Student: A tyrosine on a loop of the target, a putative 3-methyladenine DNA glycosylase from Veillonellaceae, lies against two helices of a 92-residue minibinder.

The target sequence is: MKWSREDYTGSAVETAKHLIGAVLVHETKEGITAGRITECEAYGGFYRGKPDDGAHSYKGLTPRTQAIFGEGGHIYVYMIYGMYWCMNVVCGHEGDGYAVLLRALEPLEGKELMEKRRGKARGRLLTAGPGRLTMAMGIDKSFYGADLVHGSVYIEDGKEKVRVERSKRINIDYARYGKNFPWRFMMKGSLWISK

The starting binder is: MTEEEILEALKEVFEVHEDKAIRVQRQLEYEGASPELTEVATMAFLGLLVGNGDLYEFYKKELEKIAPEEEVSKALEKIIEMAEKYLAEEKQ

Here is the predicted structure of the unmutated complex.
């Protein structure tokens, strides 16, 4: 079942756990691409009384972070090294500053189109990585602020119950508090993990 | 290097070093760098990481065009420090 607005109103951690095993879909005139979310990370809020100082929203509202502080069920994208995009699912309510970074997908539909977009990358390298998955799915800056409930990019429930593992987040060891939050979530047993 | 050559070099580096690029970008942003300065500095960092002096010098010059000398020096010190750290980790 396609996710409704209510599926995005929880905390970043609650949303991240529910996203594991869910399906990201992008409908385009070139075709449909779909992938099961196998790895994601929660950002924003508090853990055991400490603020998430590793989140983009921690330093407050800026032109860049505007979408993160909006209504849940929207896309926040940011560029990495001038070429690729990281996709986040905004969650919570307006003003909360909660988001979930998608880190890896398992391809389910449109693998040929994904391969066309990804060039020489095959197998796990097709979609196991935050920049890899957005390129494969055709997600770029044009989706900043896009509505996941009423748009061409959306999330659906997975068909099977999955087991979720957690660990510390990746690439956040500079953050005083956030470096220790166990807010990375993975589908147990999946080979489709970025690290 | 031409623009095409630079983009192709970055593409190859991305396939191997995506997480390091993300990590450096996050570090710079955490320390208060603007998005524009951060993007250019991260590309210079990738040149350092893979030993591509032409890539590094190209983006170092671009960095000098978009920010005051003090901010450029701070960013360059940080990316050099981080590249040295990653290279040392590869040796185990």
């Amino acid at each position: 079942m396609k996710w409704s607005r209510e599926d995005y109103t929880g905390s970043a951690v609650e949303t991240a756990k529910h996203l594991i095993g869910a399906v990201l879909v992008h409908e385009t005139k070139e075709g449909i691409t779909a992938g099961r979310i196998t790895e994601c990370e929660a950002y924003g809020g508090f853990y055991r009384g400490k603020p998430d100082d590793g989140a983009h929203s921690y330093k407050g509202l800026t032109p860049r972070t505007q979408a993160i502080f909006g209504e849940g069920g929207h896309i926040y994208v940011y560029m990495i090294y001038g070429m690729y995009w990281c996709m986040n699912v905004v969650c919570g309510h307006e003003g909360d500053g909660y988001a979930v970074l998608l880190r890896a997908l398992e391809p389910l539909e449109g693998k040929e189109l994904m391969e066309k977009r990804r060039g020489k990358a095959r197998g796990r390298l097709l979609t196991a990585g935050p920049g890899r998955l957005t390129m494969a799915m055709g997600i770029d800056k044009s989706f900043y602020g896009a509505d996941l409930v009423h748009g061409s990019v959306y999330i659906e429930d997975g068909k099977e119950k999955v087991r979720v593992e957690r660990s510390k987040r990746i690439n956040i060891d500079y953050a005083r508090y956030g470096k220790n939050f166990p807010w990375r979530f993975m589908m147990k047993g999946s080979l489709w993990i970025s690290k | 290097m031409t623009e095409e050559e630079i983009l192709e070099a970055l593409k190859e580096v991305f396939e191997v070093h995506e997480d390091k690029a993300i990590r450096v970008q996050r570090q710079l942003e955490y320390e208060g760098a603007s998005p524009e300065l951060t993007e250019v500095a991260t590309m210079a960092f990738l040149g350092l990481l893979v030993g591509n002096g032409d890539l590094y010098e190209f983006y170092k010059k671009e960095l000098e065009k978009i920010a005051p000398e003090e901010e450029v020096s701070k960013a360059l010190e940080k990316i050099i420090e981080m590249a040295e750290k990653y290279l040392a980790e590869e040796k185990q």

How do they meet?

Tutor: That tyrosine is target Y81. Binder helix 1 makes most of the contacts, while helix 2 covers the region around Y81. All structures and binding effects here are computed, not measured.

Student: Binder E39, on helix 2, rests against target M79. Might E39Y be expected to bind more poorly?

Tutor: No; binding should be similar. Tyrosine also rests on M79, so the charge seems dispensable. The parent sequence, the best design so far, stays unchanged.

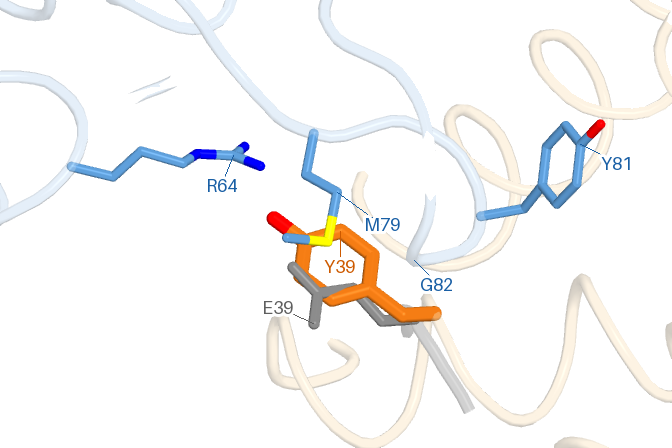
E39Y, with the old side chain gray, the new one orange, and target R64, M79, Y81 and G82 blue. Only one of the repeated predictions is pictured each time, with dashes for its possible hydrogen bonds; a bond that most other predictions lack is treated as absent in the text.

Student: A33F/E39Y adds a substitution at a binder loop alanine with no steady target contact. What's the predicted outcome?

Tutor: An improvement, and this becomes the parent sequence. Binder I22, R26 and Y30 gain contacts with target P130, Y78 and D53, respectively. F33 makes no lasting contact itself, so it may act indirectly, alone or with Y39.

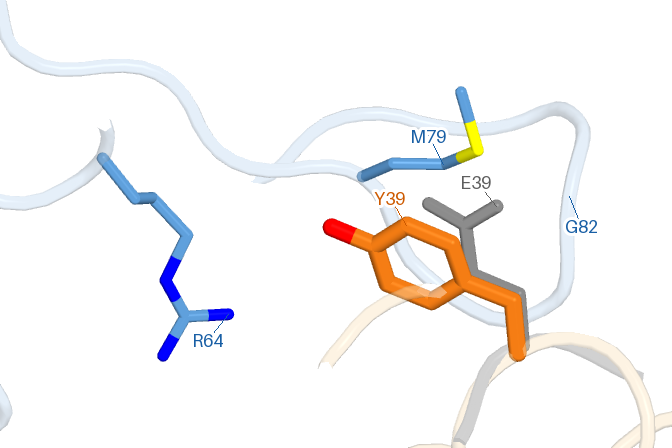
E39Y beside target R64, M79 and G82.

Student: On helix 1, E15 forms a salt bridge with target R118. Is E15A a predicted upgrade?

Tutor: No, a large downgrade. Alanine keeps the backbone hydrogen bond to target R132 but loses the bridge, suggesting that these arginines favor an acidic neighbor.

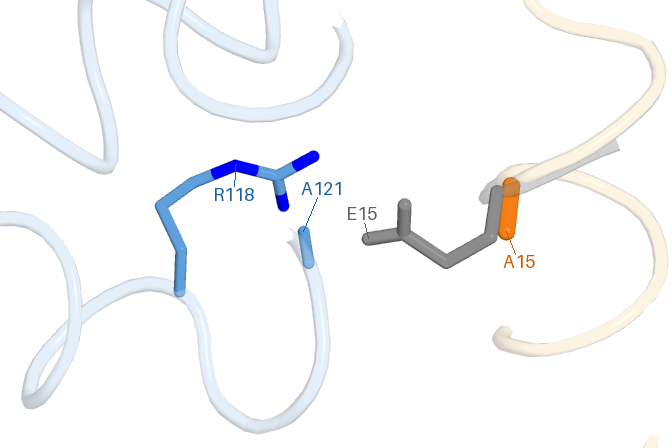
E15A with target R118 and A121.

Student: K11Y/E15W replaces that glutamate and a helix 1 lysine lying against target M83. Does it improve predicted binding?

Tutor: No, it makes it far worse, and the binder cannot be placed reliably. Losing the acid again may contribute, though neither substitution is tested alone.

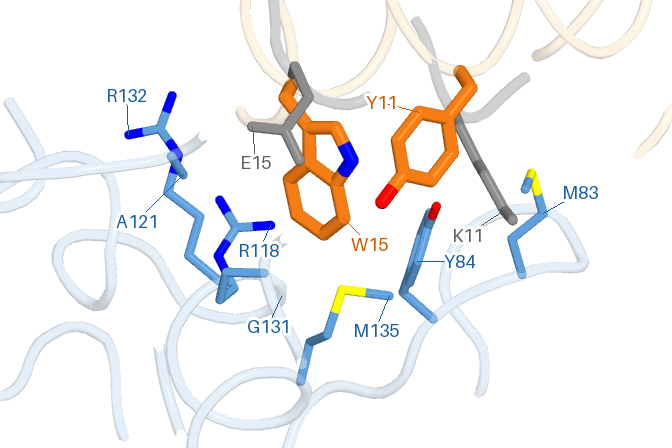
K11Y/E15W near target M83, Y84, R118 and R132.

Student: Binder F14 nestles among target Y81, Y84, G131 and R132. Farther along helix 1, E29 pairs with target R64 and hydrogen-bonds to H56 and K59. Might F14W/E29S bind more poorly?

Tutor: Yes, much poorer binding is expected, with no dependable arrangement of the complex. Tryptophan may crowd its niche, while serine cannot form a salt bridge.

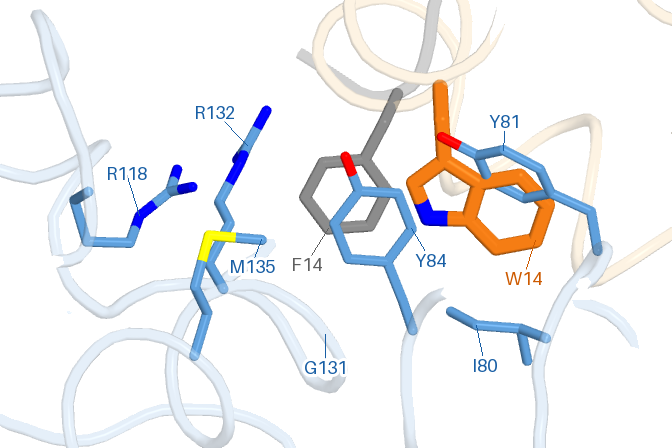
F14W laid onto the earlier design's pose, among target Y81, Y84, G131 and R132.

Student: Also on helix 1, Q25 hydrogen-bonds to the target backbone at M79 and Y81, and R26 to target Y43, Y78 and I170. What's the modelled outcome of Q25A/R26H?

Tutor: A large reduction, leaving the binder's position uncertain. Both side chains shorten, so they probably cannot sustain that polar network.

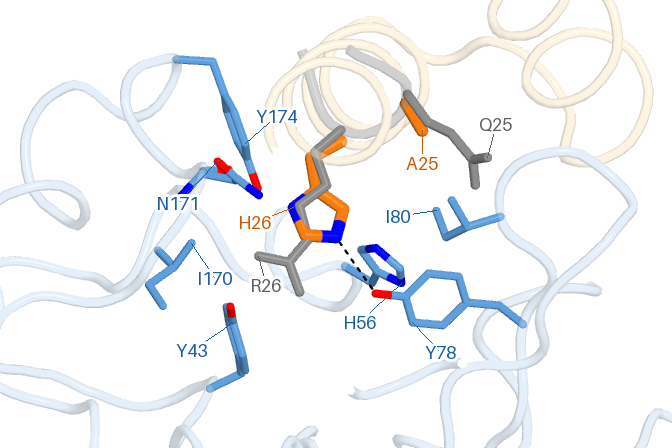
Q25A/R26H with target Y43, Y78, I80 and I170.

Student: D19, on helix 1, pairs with target R103 and hydrogen-bonds to N171. Is D19Y/E29W, which also removes the partner of target R64, an expected upgrade?

Tutor: No, a steep downgrade, without a trustworthy pose. Bulky rings replace acids that faced arginines, and either exchange could be responsible.

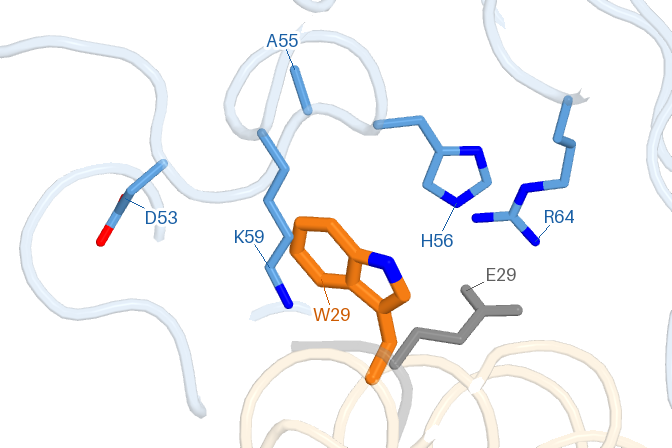
E29W overlaid on the earlier design's pose, near target H56, K59 and R64.

Student: R26N/G32Q changes the binder's hydrogen-bonding arginine and a loop glycine that grazes target K59. Does it improve computed binding?

Tutor: No, it makes it worse. N26 bonds to the backbone of target N171 and still touches Y174, but loses Y43, Y78 and I170. Q32 remains peripheral, so lost reach at 26 is a plausible, unproven cause.

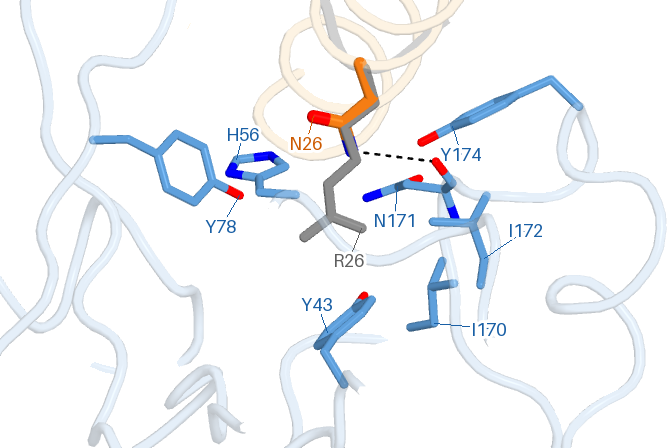
R26N among target Y43, Y78, N171 and Y174.

Student: Might D19K alone, at the aspartate paired with target R103, bind more poorly?

Tutor: Yes, far poorer binding is expected. No reliable pose emerges, but a positive charge facing R103 would likely turn attraction into repulsion.

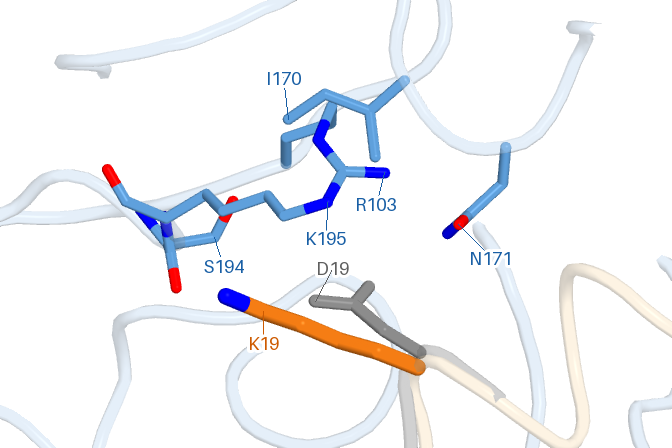
D19K laid onto the earlier design's pose, beside target R103, N171 and K195.

Student: On helix 2, P35 has no steady partner and Y39 leans on target M79. What's the predicted outcome of P35E/Y39H?

Tutor: An improvement, so both join F33 in the parent sequence. H39 touches target Y81 as well as M79, and E35 just brushes target R64. A better ring fit, charge attraction or both may help.

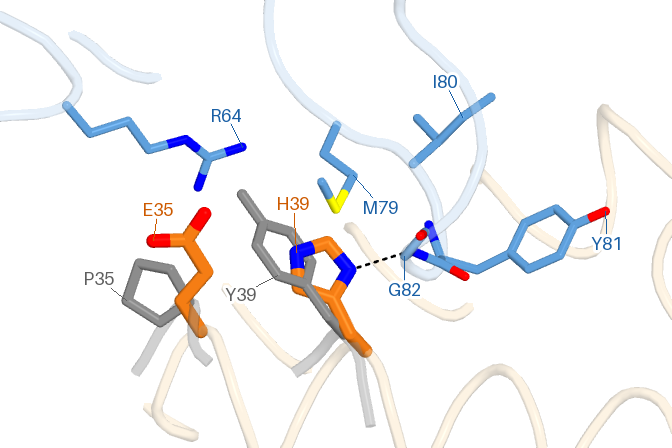
P35E/Y39H with target R64, M79 and Y81.

Student: Helix 1's E18 lies against target G129 and P130 and hydrogen-bonds to the backbone of G131 and R132. Helix 2's T42 touches target Y81. Is E18V/T42Y a modelled upgrade?

Tutor: No, a severe downgrade. Y42 still meets Y81, but V18 holds no steady contact. Glutamate probably caps the exposed amides at the start of a target helix, which valine cannot do, although Y42 may share the blame.

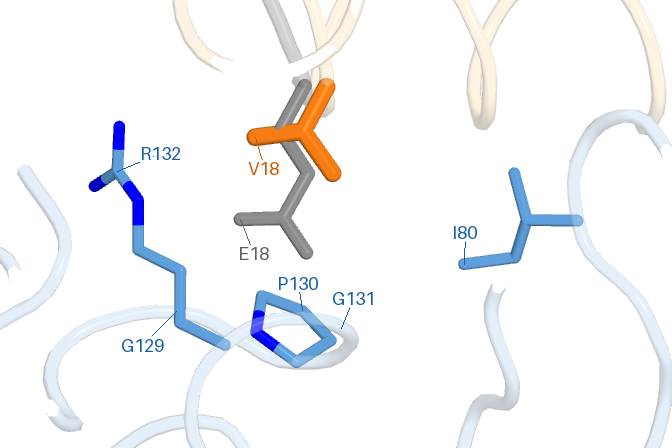
E18V beside target G129, P130, G131 and R132.

Student: E18N/Q27L changes that glutamate and a helix 1 glutamine resting on target Y174. Does it improve expected binding?

Tutor: No, it worsens it. L27 keeps Y174, while N18 only skims target P130. Asparagine is polar, but seems too short to preserve those backbone bonds.

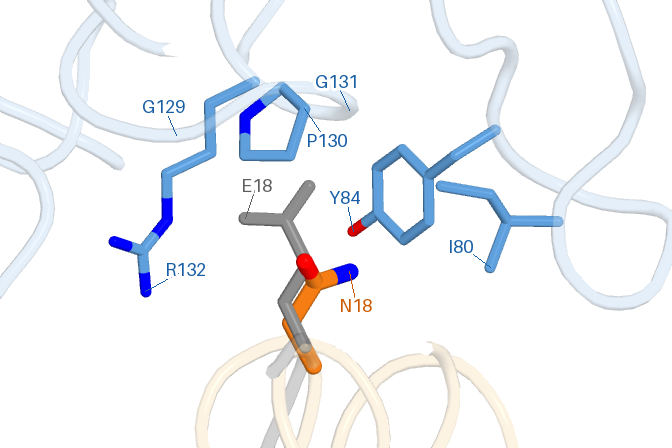
E18N near target P130, G131 and R132.

Student: Binder E29 still pairs with target R64. Might E29S by itself bind more poorly?

Tutor: Yes, poorer binding is expected. The backbone bond to target K59 survives, but the salt bridge goes, and binder Y30 loses target D53 and R176. The bridge may steady this end of helix 1.

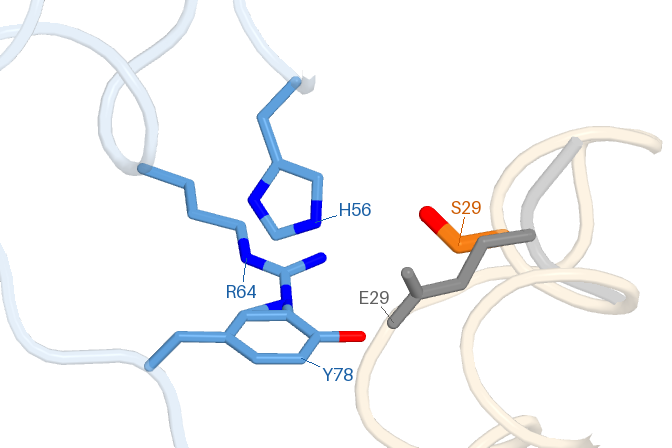
E29S with target H56, R64 and Y78.

Student: Early in helix 1, L7 hardly reaches target M83, while F14 sits against target Y81 and Y84. What's the computed outcome of L7E/F14D?

Tutor: A reduction. E7 stays marginal. D14 keeps Y84, loses Y81 and pairs with target R118, which binder E15 gives up. The design seems to sacrifice aromatic packing while merely relocating a salt bridge.

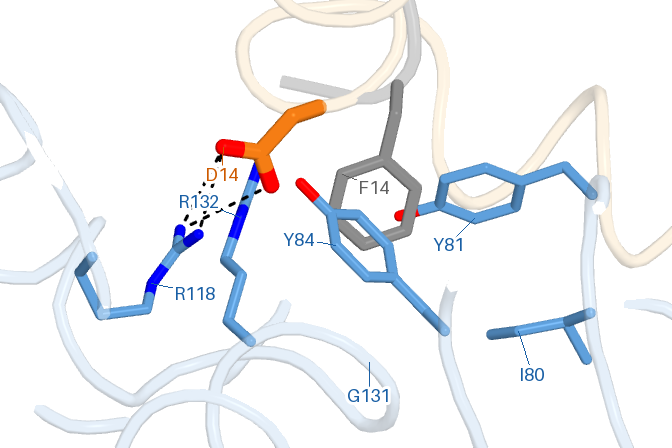
F14D among target Y81, Y84, R118 and R132.

Student: D19Y/T42W replaces the aspartate facing target R103 and the threonine against target Y81. Is it a predicted upgrade?

Tutor: No, a major downgrade, with no credible placement of the binder. That fits the other designs lacking D19, though the tryptophan's bulk could also hurt.

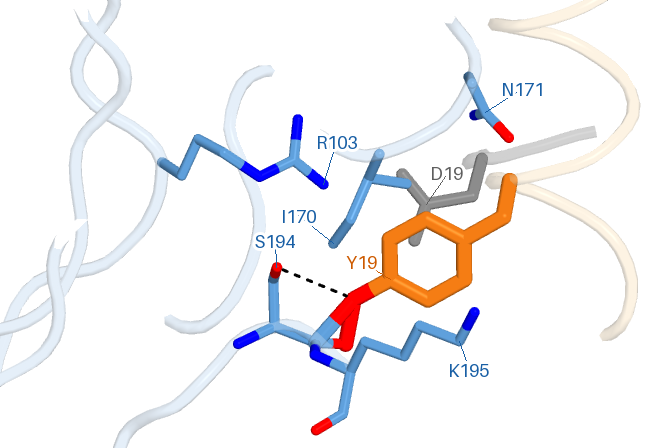
D19Y near target R103, N171 and K195.

Student: R23, on helix 1, pairs with target D173 and lies along N171 and Y174. Does R23N improve modelled binding?

Tutor: No, it makes it worse. Asparagine retains only N171, suggesting that this target loop suits both the charge and the length of arginine.

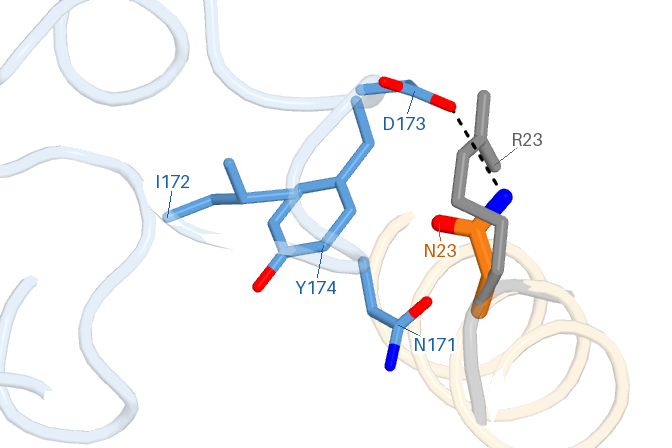
R23N beside target N171, D173 and Y174.

Student: Helix 1's A21 presses against target Y81. Might A21G be expected to bind more poorly?

Tutor: No; it is predicted to bind better, and it enters the parent sequence. Glycine scarcely touches Y81, binder L10 loses that tyrosine, and binder E15 gains a salt bridge with target R132. Glycine usually destabilizes helices, but removing the methyl may let this one settle differently.

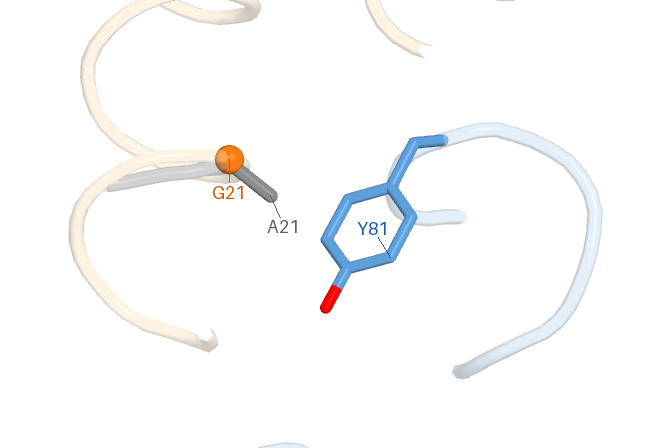
A21G beside target Y81.

Student: Which design is best overall?

Tutor: The one carrying A21G/A33F/P35E/E39H, predicted to bind far better than the start.

Its sequence is: MTEEEILEALKEVFEVHEDKGIRVQRQLEYEGFSEELTHVATMAFLGLLVGNGDLYEFYKKELEKIAPEEEVSKALEKIIEMAEKYLAEEKQ

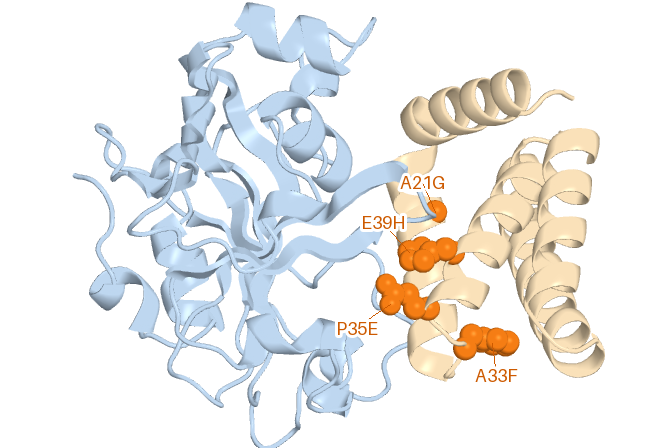
The final complex, with the target pale blue, the binder pale orange, and side chains that differ from the start as orange spheres.

Student: What does this target want from a binder?

Tutor: The predictions favor a helix with acids at 15, 19 and 29, facing target R118, R103 and R64, and an arginine at 23 for target D173. Designs with paired substitutions suggest keeping binder F14 for aromatic packing, and E18, Q25 and R26 for far-reaching hydrogen bonds.

Around target Y81, they favor glycine at binder position 21 and histidine at 39, the latter accompanied by E35, with F33 in the binder's loop. They argue against removing or reversing the paired charges, shortening the long polar side chains, or putting bulky aromatics in place of the helix 1 acids.